Edits to a nanobody against ParE

The target is the plasmid stabilization system protein ParE from Epilithonimonas: MEIEIVWTDRAEKGLFKTIEYLKSNWTKKEILRLEDNIHKFIERIKLQPSLYPKTIRFKHLHKGMVDENNYIVYKINPKKKQIVIINFRDGKQKSIY

The starting nanobody, numbered sequentially along its chain: QVQLVESGGGSVQAGGSLRLSCAASGNIDSVGTYGWFRQGPGKEREGVASIITRLEPRYYTDSVKGRFTISQDNAKNTIYLQMNSLKPEDTAMYFCAGSEDSMIVSPRPEDFQYWGRGTQVTVSS

Predicted starting complex, target first:
């Protein structure tokens, strides 16, 4: 069974903000590395949805680092066979999870 | 070389729905972003929606947000545009496009290398 990946609007905006930042610095290598790291993260959670620990503040959410700078917050919707990517954030920001 | 073939266009009354399909073939592993563009009479071609193929986040232009959904079926190498709540202003030739750039935030025609011939969508009032 293939699990569907769904990004919320907040998560897409977070990712797109990071992409725009990287493109402004003209670092194709960094952009390709980010894409690869996110793809690997997605493949890991498709295979093992509970791989990453639940957040402190929201027990239905999981949080995992994509790389040393960025993290993904996601939830598992087993009824719809979906993983919903709730947020994509810079790890330097104050945690709200 | 990448071939893109659109289908699913047609005429519909305002408020109706259509689903466009884009069959991709050839060296499709080189495509990092798929997009849908449209061009109305006397207007420039504009980006409507795009999807980053490996990560699956999606972009929509403001005028279609909430009404249109882009999706992909990798088993069929097909990209879809589900168009709901259609308005006469949506009348246009719709084009499927592909870019080798895997990290496009908002689609502009100059960022895309591969184009279909288009499929006409006509929405009557």
């Amino acid at each position: 069974m293939e699990i569907e990946i769904v990004w919320t609007d907040r998560a897409e905006k977070g990712l797109f903000k990071t992409i725009e930042y990287l493109k402004s610095n003209w670092t194709k290598k960094e952009i390709l590395r980010l894409e690869d790291n996110i793809h690997k993260f997605i493949e890991r959670i498709k295979l093992q949805p509970s791989l990453y620990p639940k957040t402190i503040r929201f027990k239905h959410l999981h949080k995992g680092m994509v790389d040393e700078n960025n993290y993904i917050v996601y939830k598992i919707n087993p009824k719809k066979k979906q993983i919903v990517i709730i947020n994509f954030r810079d790890g330097k920001q104050k945690s709200i999870y | 070389q990448v071939q893109l073939v659109e289908s699913g266009g047609g005429s519909v009354q305002a408020g109706g729905s259509l689903r466009l399909s884009c069959a991709a073939s050839g060296n499709i592993d080189s495509v990092g972003t798929y997009g849908w563009f449209r061009q109305g009479p006397g207007k420039e071609r504009e980006g409507v929606a795009s999807i980053i193929t490996r990560l699956e986040p999606r972009y929509y232009t403001d005028s279609v947000k909430g009404r249109f959904t882009i999706s992909q079926d990798n088993a069929k190498n097909t990209i879809y545009l589900q168009m709901n709540s259609l308005k006469p202003e949506d009348t246009a030739m719709y084009f499927c496009a592909g870019s080798e750039d895997s990290m496009i935030v908002s689609p502009r025609p100059e960022d895309f290398q591969y184009w279909g011939r288009g499929t006409q969508v006509t929405v009557s009032s």

Every structure and every statement about binding here comes from computational prediction, not measurement.

Mutant 1. The predicted annotation for p.Arg58Lys is affinity-neutral. This CDR2 residue hydrogen-bonds to the target's Glu12 through its backbone, and lysine keeps that bond. One long, positive side chain apparently serves as well as the other. The starting design remains the parent, against which the next edit is judged.

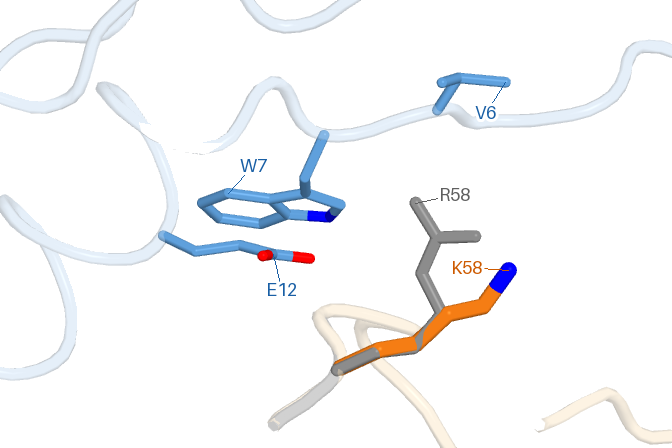
The p.Arg58Lys edit near target Val6, Trp7 and Glu12, with the old side chain gray, the new one orange and target residues blue. The close-ups each come from a single predicted structure, whose polar contacts are dashed; the text follows the consensus of the predictions, so the two can differ.

Mutant 2. Due to p.Leu55His, the predicted interaction is severely undermined. In the parent, this CDR2 leucine makes a backbone hydrogen bond to target Trp7 and rests against target Glu35, Ile38 and His39. With histidine, no reliable binding arrangement emerges. A rigid, polar ring probably fits poorly in this partly hydrophobic site, and the leucine stays.

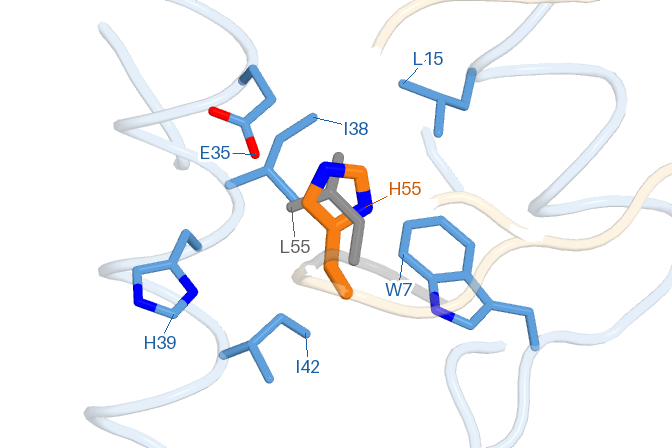
The p.Leu55His edit with target Trp7, Glu35, Ile38 and His39.

Mutant 3. The prediction is that p.Ile104Glu greatly weakens binding. The CDR3 isoleucine only grazes target Lys23, whereas glutamate forms a salt bridge with it. Binder Asp101 also gains a salt bridge to target Lys28, while binder Met103 loses its backbone hydrogen bond to Lys23. These contacts do not explain so large a decline, but they show that added salt bridges need not improve a design. The edit is dropped.

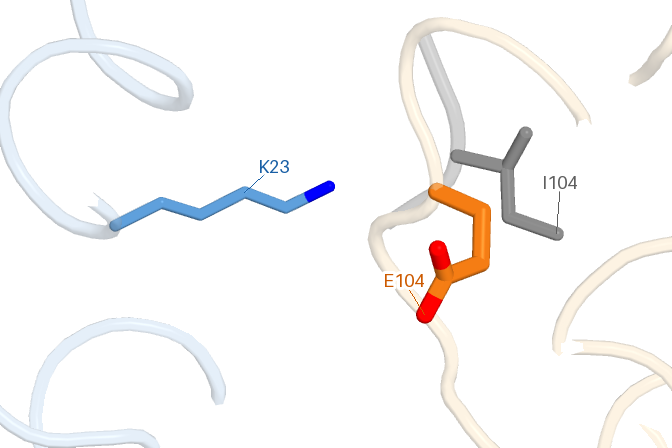
The p.Ile104Glu edit beside target Lys23.

Mutant 4. In essence, p.Arg58Phe pushes predicted binding sharply downward. The parent's backbone bond to target Glu12 gives way to a complex that cannot be modelled with confidence. Since lysine is tolerated, the position plausibly needs flexibility or positive charge near that glutamate, and phenylalanine offers neither. The parent keeps arginine.

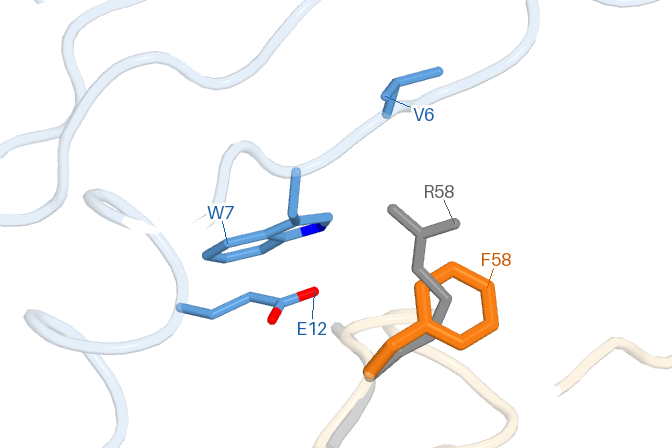
The p.Arg58Phe edit near target Val6, Trp7 and Glu12.

Mutant 5. The predicted annotation for p.Arg54Gln is strongly affinity-reducing. This CDR2 arginine forms salt bridges with Glu35 and Asp36 on a target helix, and both hydrogen-bonds to and lies against target His39. The glutamine mutant has no dependable docked structure, likely because a shorter, neutral side chain cannot pair with the two acids in the same way. The parent is unchanged.

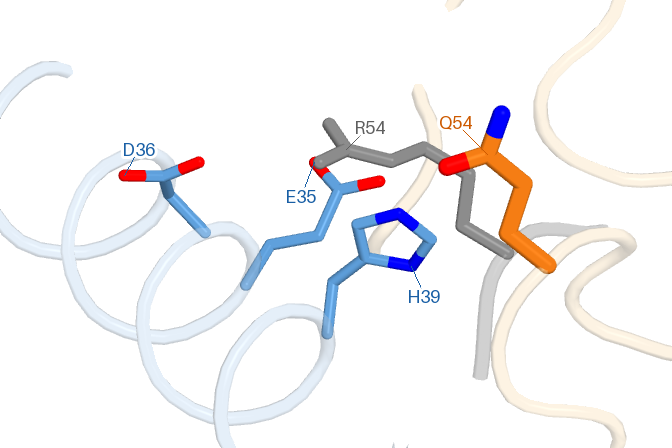
The p.Arg54Gln edit with target Glu35, Asp36 and His39.

Mutant 6. Due to p.Pro57Ala, the modelled interaction is reinforced. The CDR2 proline touches target Trp7, Glu12, Leu15 and Phe16, while alanine touches only Trp7. Nearby, however, binder Glu56 now contacts target Ile5 and hydrogen-bonds to its backbone, and binder Arg54 gains a backbone bond to target His39. Binder Ser102 loses its hydrogen bond to target Glu35. Removing the proline ring may let the loop settle closer to the target's strand. This mutant becomes the parent.

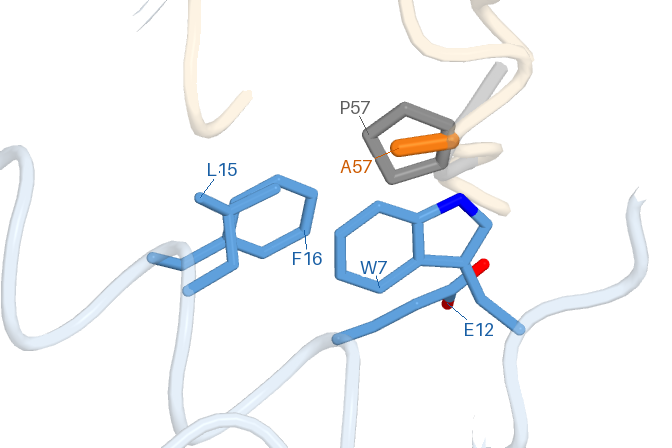
The p.Pro57Ala edit with target Trp7, Glu12, Leu15 and Phe16.

Mutant 7. The expectation is that p.Leu55Thr + p.Ala57Val weakens binding considerably. Thr55 keeps the backbone bond to target Trp7 and the contact with Ile38, but no longer reaches Glu35 or His39. Val57 extends from Trp7 to target Glu12 and Phe16. Elsewhere, binder Arg58, Tyr59 and Asp101 lose contacts with target Glu12, Phe16 and Lys23, respectively. Polarity at 55, bulk at 57 or both could be responsible. Neither edit is kept.

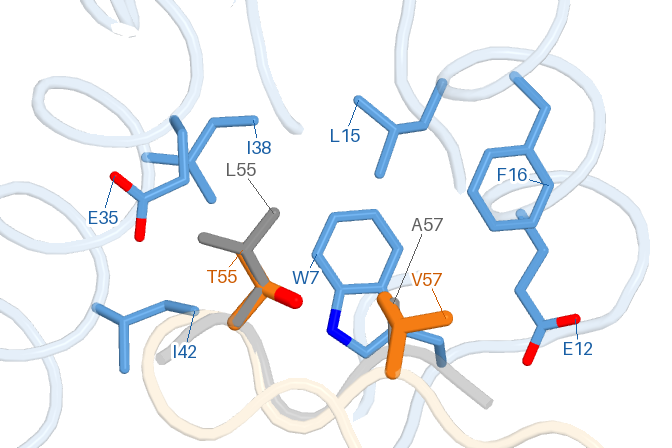
The p.Leu55Thr + p.Ala57Val edits with target Trp7, Glu12, Phe16, Glu35 and Ile38.

Mutant 8. Overall, p.Ile28Thr + p.Asp101Glu pushes predicted binding upward. Binder position 28, in CDR1, makes no stable target contact with either side chain. In CDR3, Glu101 retains the salt bridge to target Lys23, and neighboring Ser102 regains its hydrogen bond to target Glu35. The longer acid may reach the lysine more comfortably, although this mutant cannot separate the two edits. Both pass into the new parent.

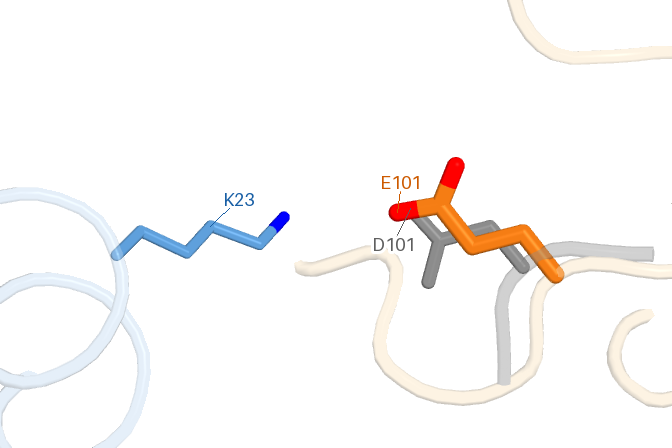
The p.Asp101Glu edit beside target Lys23.

Mutant 9. The predicted annotation for p.Leu55Val is affinity-neutral. Valine preserves the backbone bond to target Trp7 and the packing against Ile38, and also touches target Glu35. Binder Glu56 and Met103 each lose a hydrogen bond, with no evident net cost. A smaller side chain seems acceptable here provided it is aliphatic. The parent retains leucine.

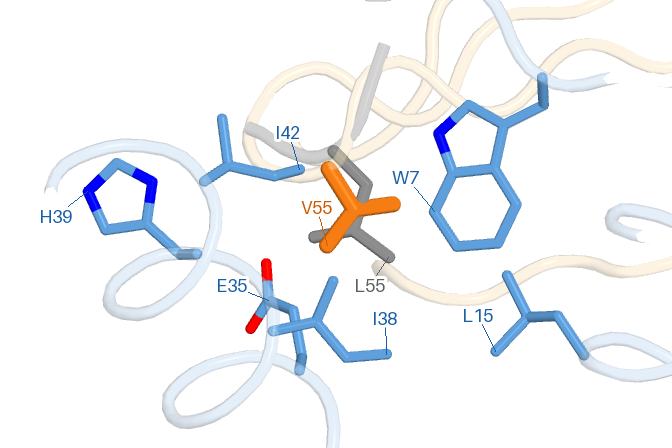
The p.Leu55Val edit with target Trp7, Glu35 and Ile38.

Mutant 10. Due to p.Arg54Gln, now made in the current parent, the predicted interaction is undermined. Glutamine still lies against target His39 and keeps the backbone bond to it, but the salt bridges to target Glu35 and Asp36 disappear. The penalty is milder than in mutant 5, yet again suggests that the positive charge matters. Arginine stays.

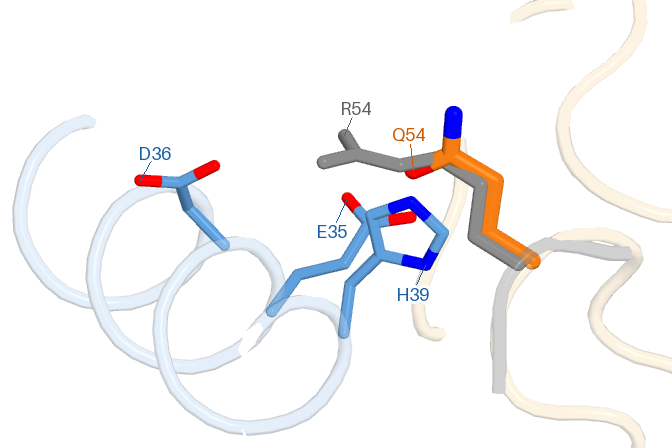
The p.Arg54Gln edit with target Glu35, Asp36 and His39.

Mutant 11. The prediction is that p.Leu55Glu drastically weakens binding. Glutamate keeps the backbone bond to target Trp7 and touches more of the target helix than leucine does, adding Glu35 and Ile42 to Ile38. It also brings a negative charge close to Glu35, and binder Glu56 loses its hold on target Ile5. Repulsion, together with the cost of placing a charge against isoleucines, probably outweighs the extra packing. The edit is discarded.

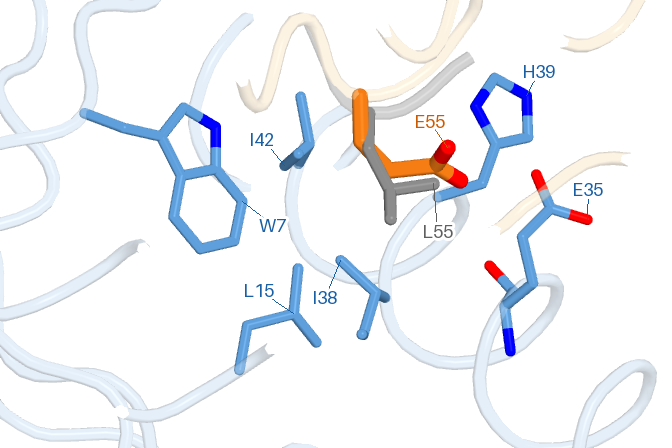
The p.Leu55Glu edit with target Trp7, Glu35, Ile38 and Ile42.

Mutant 12. On balance, p.Glu56Gly + p.Glu101Asp leaves predicted binding about where it was. In CDR2, Glu56 gives up its contacts with target Ile5 and a salt bridge to target Lys46, and glycine merely brushes Trp7 and Glu12. Binder Arg58 exchanges target Glu4 and Ile5 for a salt bridge to Glu12. In CDR3, Asp101 fails to hold target Lys23, and Ser102 loses its bond to target Glu35. The edits could each be harmless or could cancel. The parent stands.

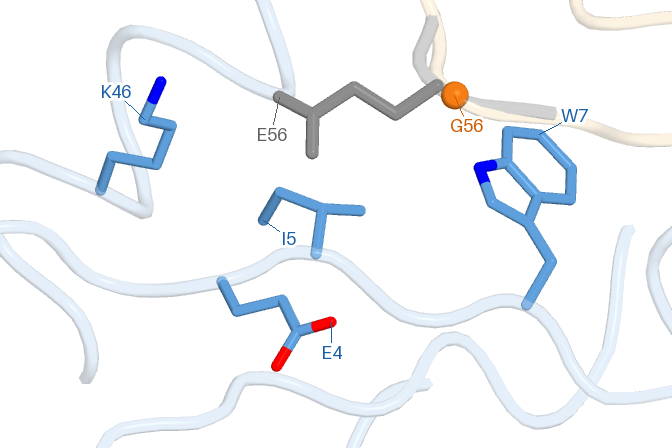
The p.Glu56Gly edit with target Glu4, Ile5, Trp7 and Lys46.

Mutant 13. The predicted annotation for p.Glu101Ser is affinity-reducing. The salt bridge to target Lys23 is lost, serine finds no lasting partner, and binder Met103 slips off target Leu34. A short, neutral side chain presumably cannot help hold CDR3 beside the lysine. Glutamate is retained.

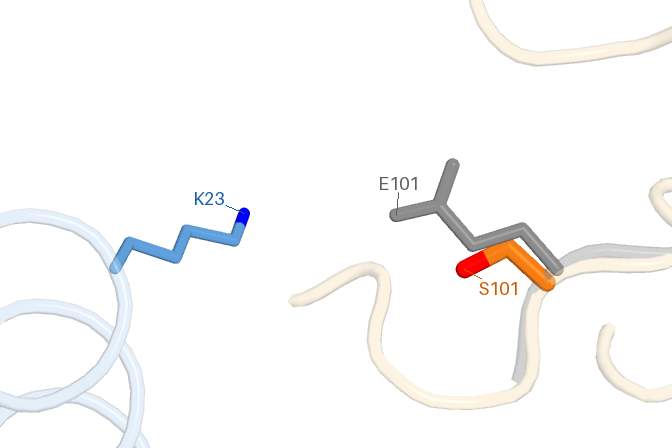
The p.Glu101Ser edit beside target Lys23.

Mutant 14. Due to p.Ala57Ile, the modelled interaction is undermined. Isoleucine adds target Glu12 and Phe16 to alanine's contact with Trp7, but binder Arg58 loses its backbone bond to Glu12, and binder Ser102 and Met103 also shed contacts. The bond to Glu12 likewise vanishes in the Val57-containing mutant 7, suggesting that a branched side chain here displaces the loop. Alanine stays.

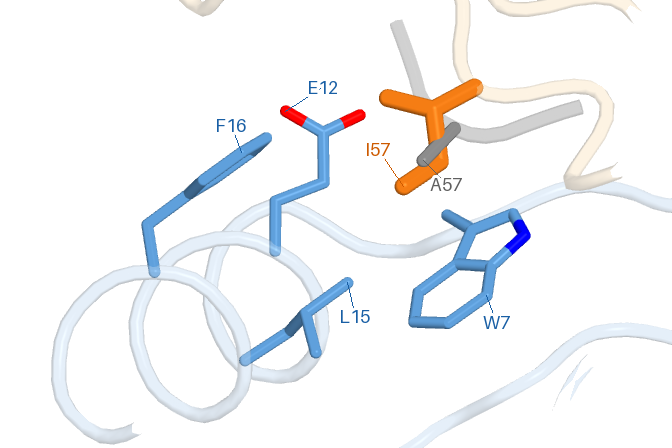
The p.Ala57Ile edit with target Trp7, Glu12, Leu15 and Phe16.

Mutant 15. The expectation is that p.Glu56Gly alone strengthens binding. The contacts with target Ile5 and Lys46 again vanish, and glycine only skims Trp7 and Glu12. Binder Arg58 leaves target Glu4 and Ile5 to form a salt bridge with Glu12 and a hydrogen bond to the Trp7 backbone. Glycine's flexibility may permit this rearrangement, which seems to outweigh binder framework Lys65 approaching the like-charged target Lys13. Mutant 12 differs only in having Asp101, so glutamate is the preferred acid in this setting. The Gly56 mutant becomes the parent.

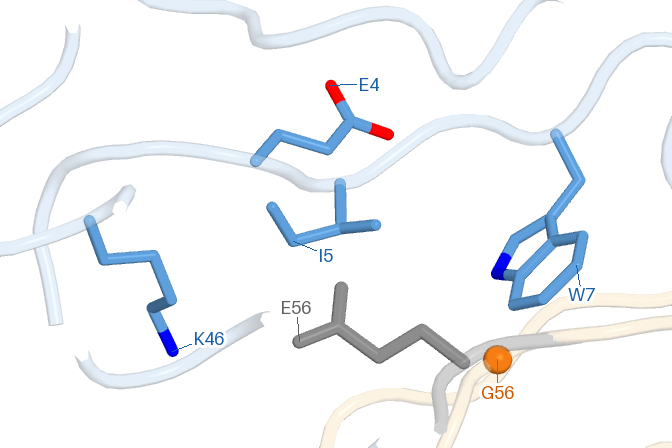
The p.Glu56Gly edit with target Glu4, Ile5, Trp7 and Lys46.

Mutant 16. In essence, p.Met103Trp pushes predicted binding downward. The CDR3 methionine nestles among Ile19, Ile31, Leu34 and Glu35 of the target's helices. Tryptophan keeps only Ile31 and lies instead against target Lys23, Lys28 and Leu32. Its broad, rigid ring appears too large for the recess that methionine occupies. The edit is not kept.

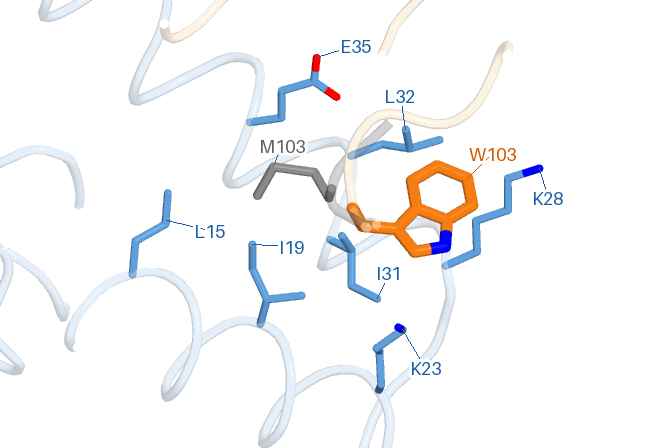
The p.Met103Trp edit with target Ile19, Lys23, Lys28, Ile31, Leu32 and Glu35.

The best design is mutant 15, which carries p.Ile28Thr + p.Glu56Gly + p.Pro57Ala + p.Asp101Glu. Its interface is modelled with confidence, and it is predicted to bind far better than the starting nanobody.

Its sequence is: QVQLVESGGGSVQAGGSLRLSCAASGNTDSVGTYGWFRQGPGKEREGVASIITRLGARYYTDSVKGRFTISQDNAKNTIYLQMNSLKPEDTAMYFCAGSEESMIVSPRPEDFQYWGRGTQVTVSS

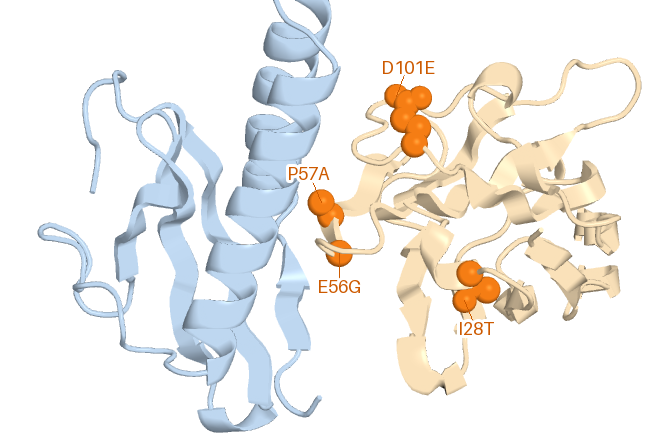
The whole final complex, with the target pale blue, the binder pale orange and side chains that differ from the start as orange spheres.

The predictions favor a binder that engages ParE through CDR2 and CDR3. In CDR2, they call for arginine at 54 to pair with target Glu35 and Asp36, and an aliphatic leucine or valine at 55 against target Ile38. Glycine at 56 and alanine at 57 are preferred beside target Trp7, probably because they let the loop settle. Position 58 suits a long, positive side chain near target Glu12, though lysine is tested only before arginine's salt bridge appears.

In CDR3, the predictions favor a slender hydrophobic methionine at 103 among target Ile19, Ile31 and Leu34. Glutamate is preferred at 101 near target Lys23, although that salt bridge is not among the final model's main contacts. Binder Tyr59 and Val105 cover target Phe16, and binder Ser102 hydrogen-bonds to target Glu35, but these three positions are never varied.

The predictions disfavor losing the charge at binder position 54 or 101, polar or acidic side chains at 55, proline or branched bulk at 57, large aromatic rings at 58 or 103, and glutamate at 104. An added contact is a poor guide on its own, since what an edit does to its neighbors can matter more.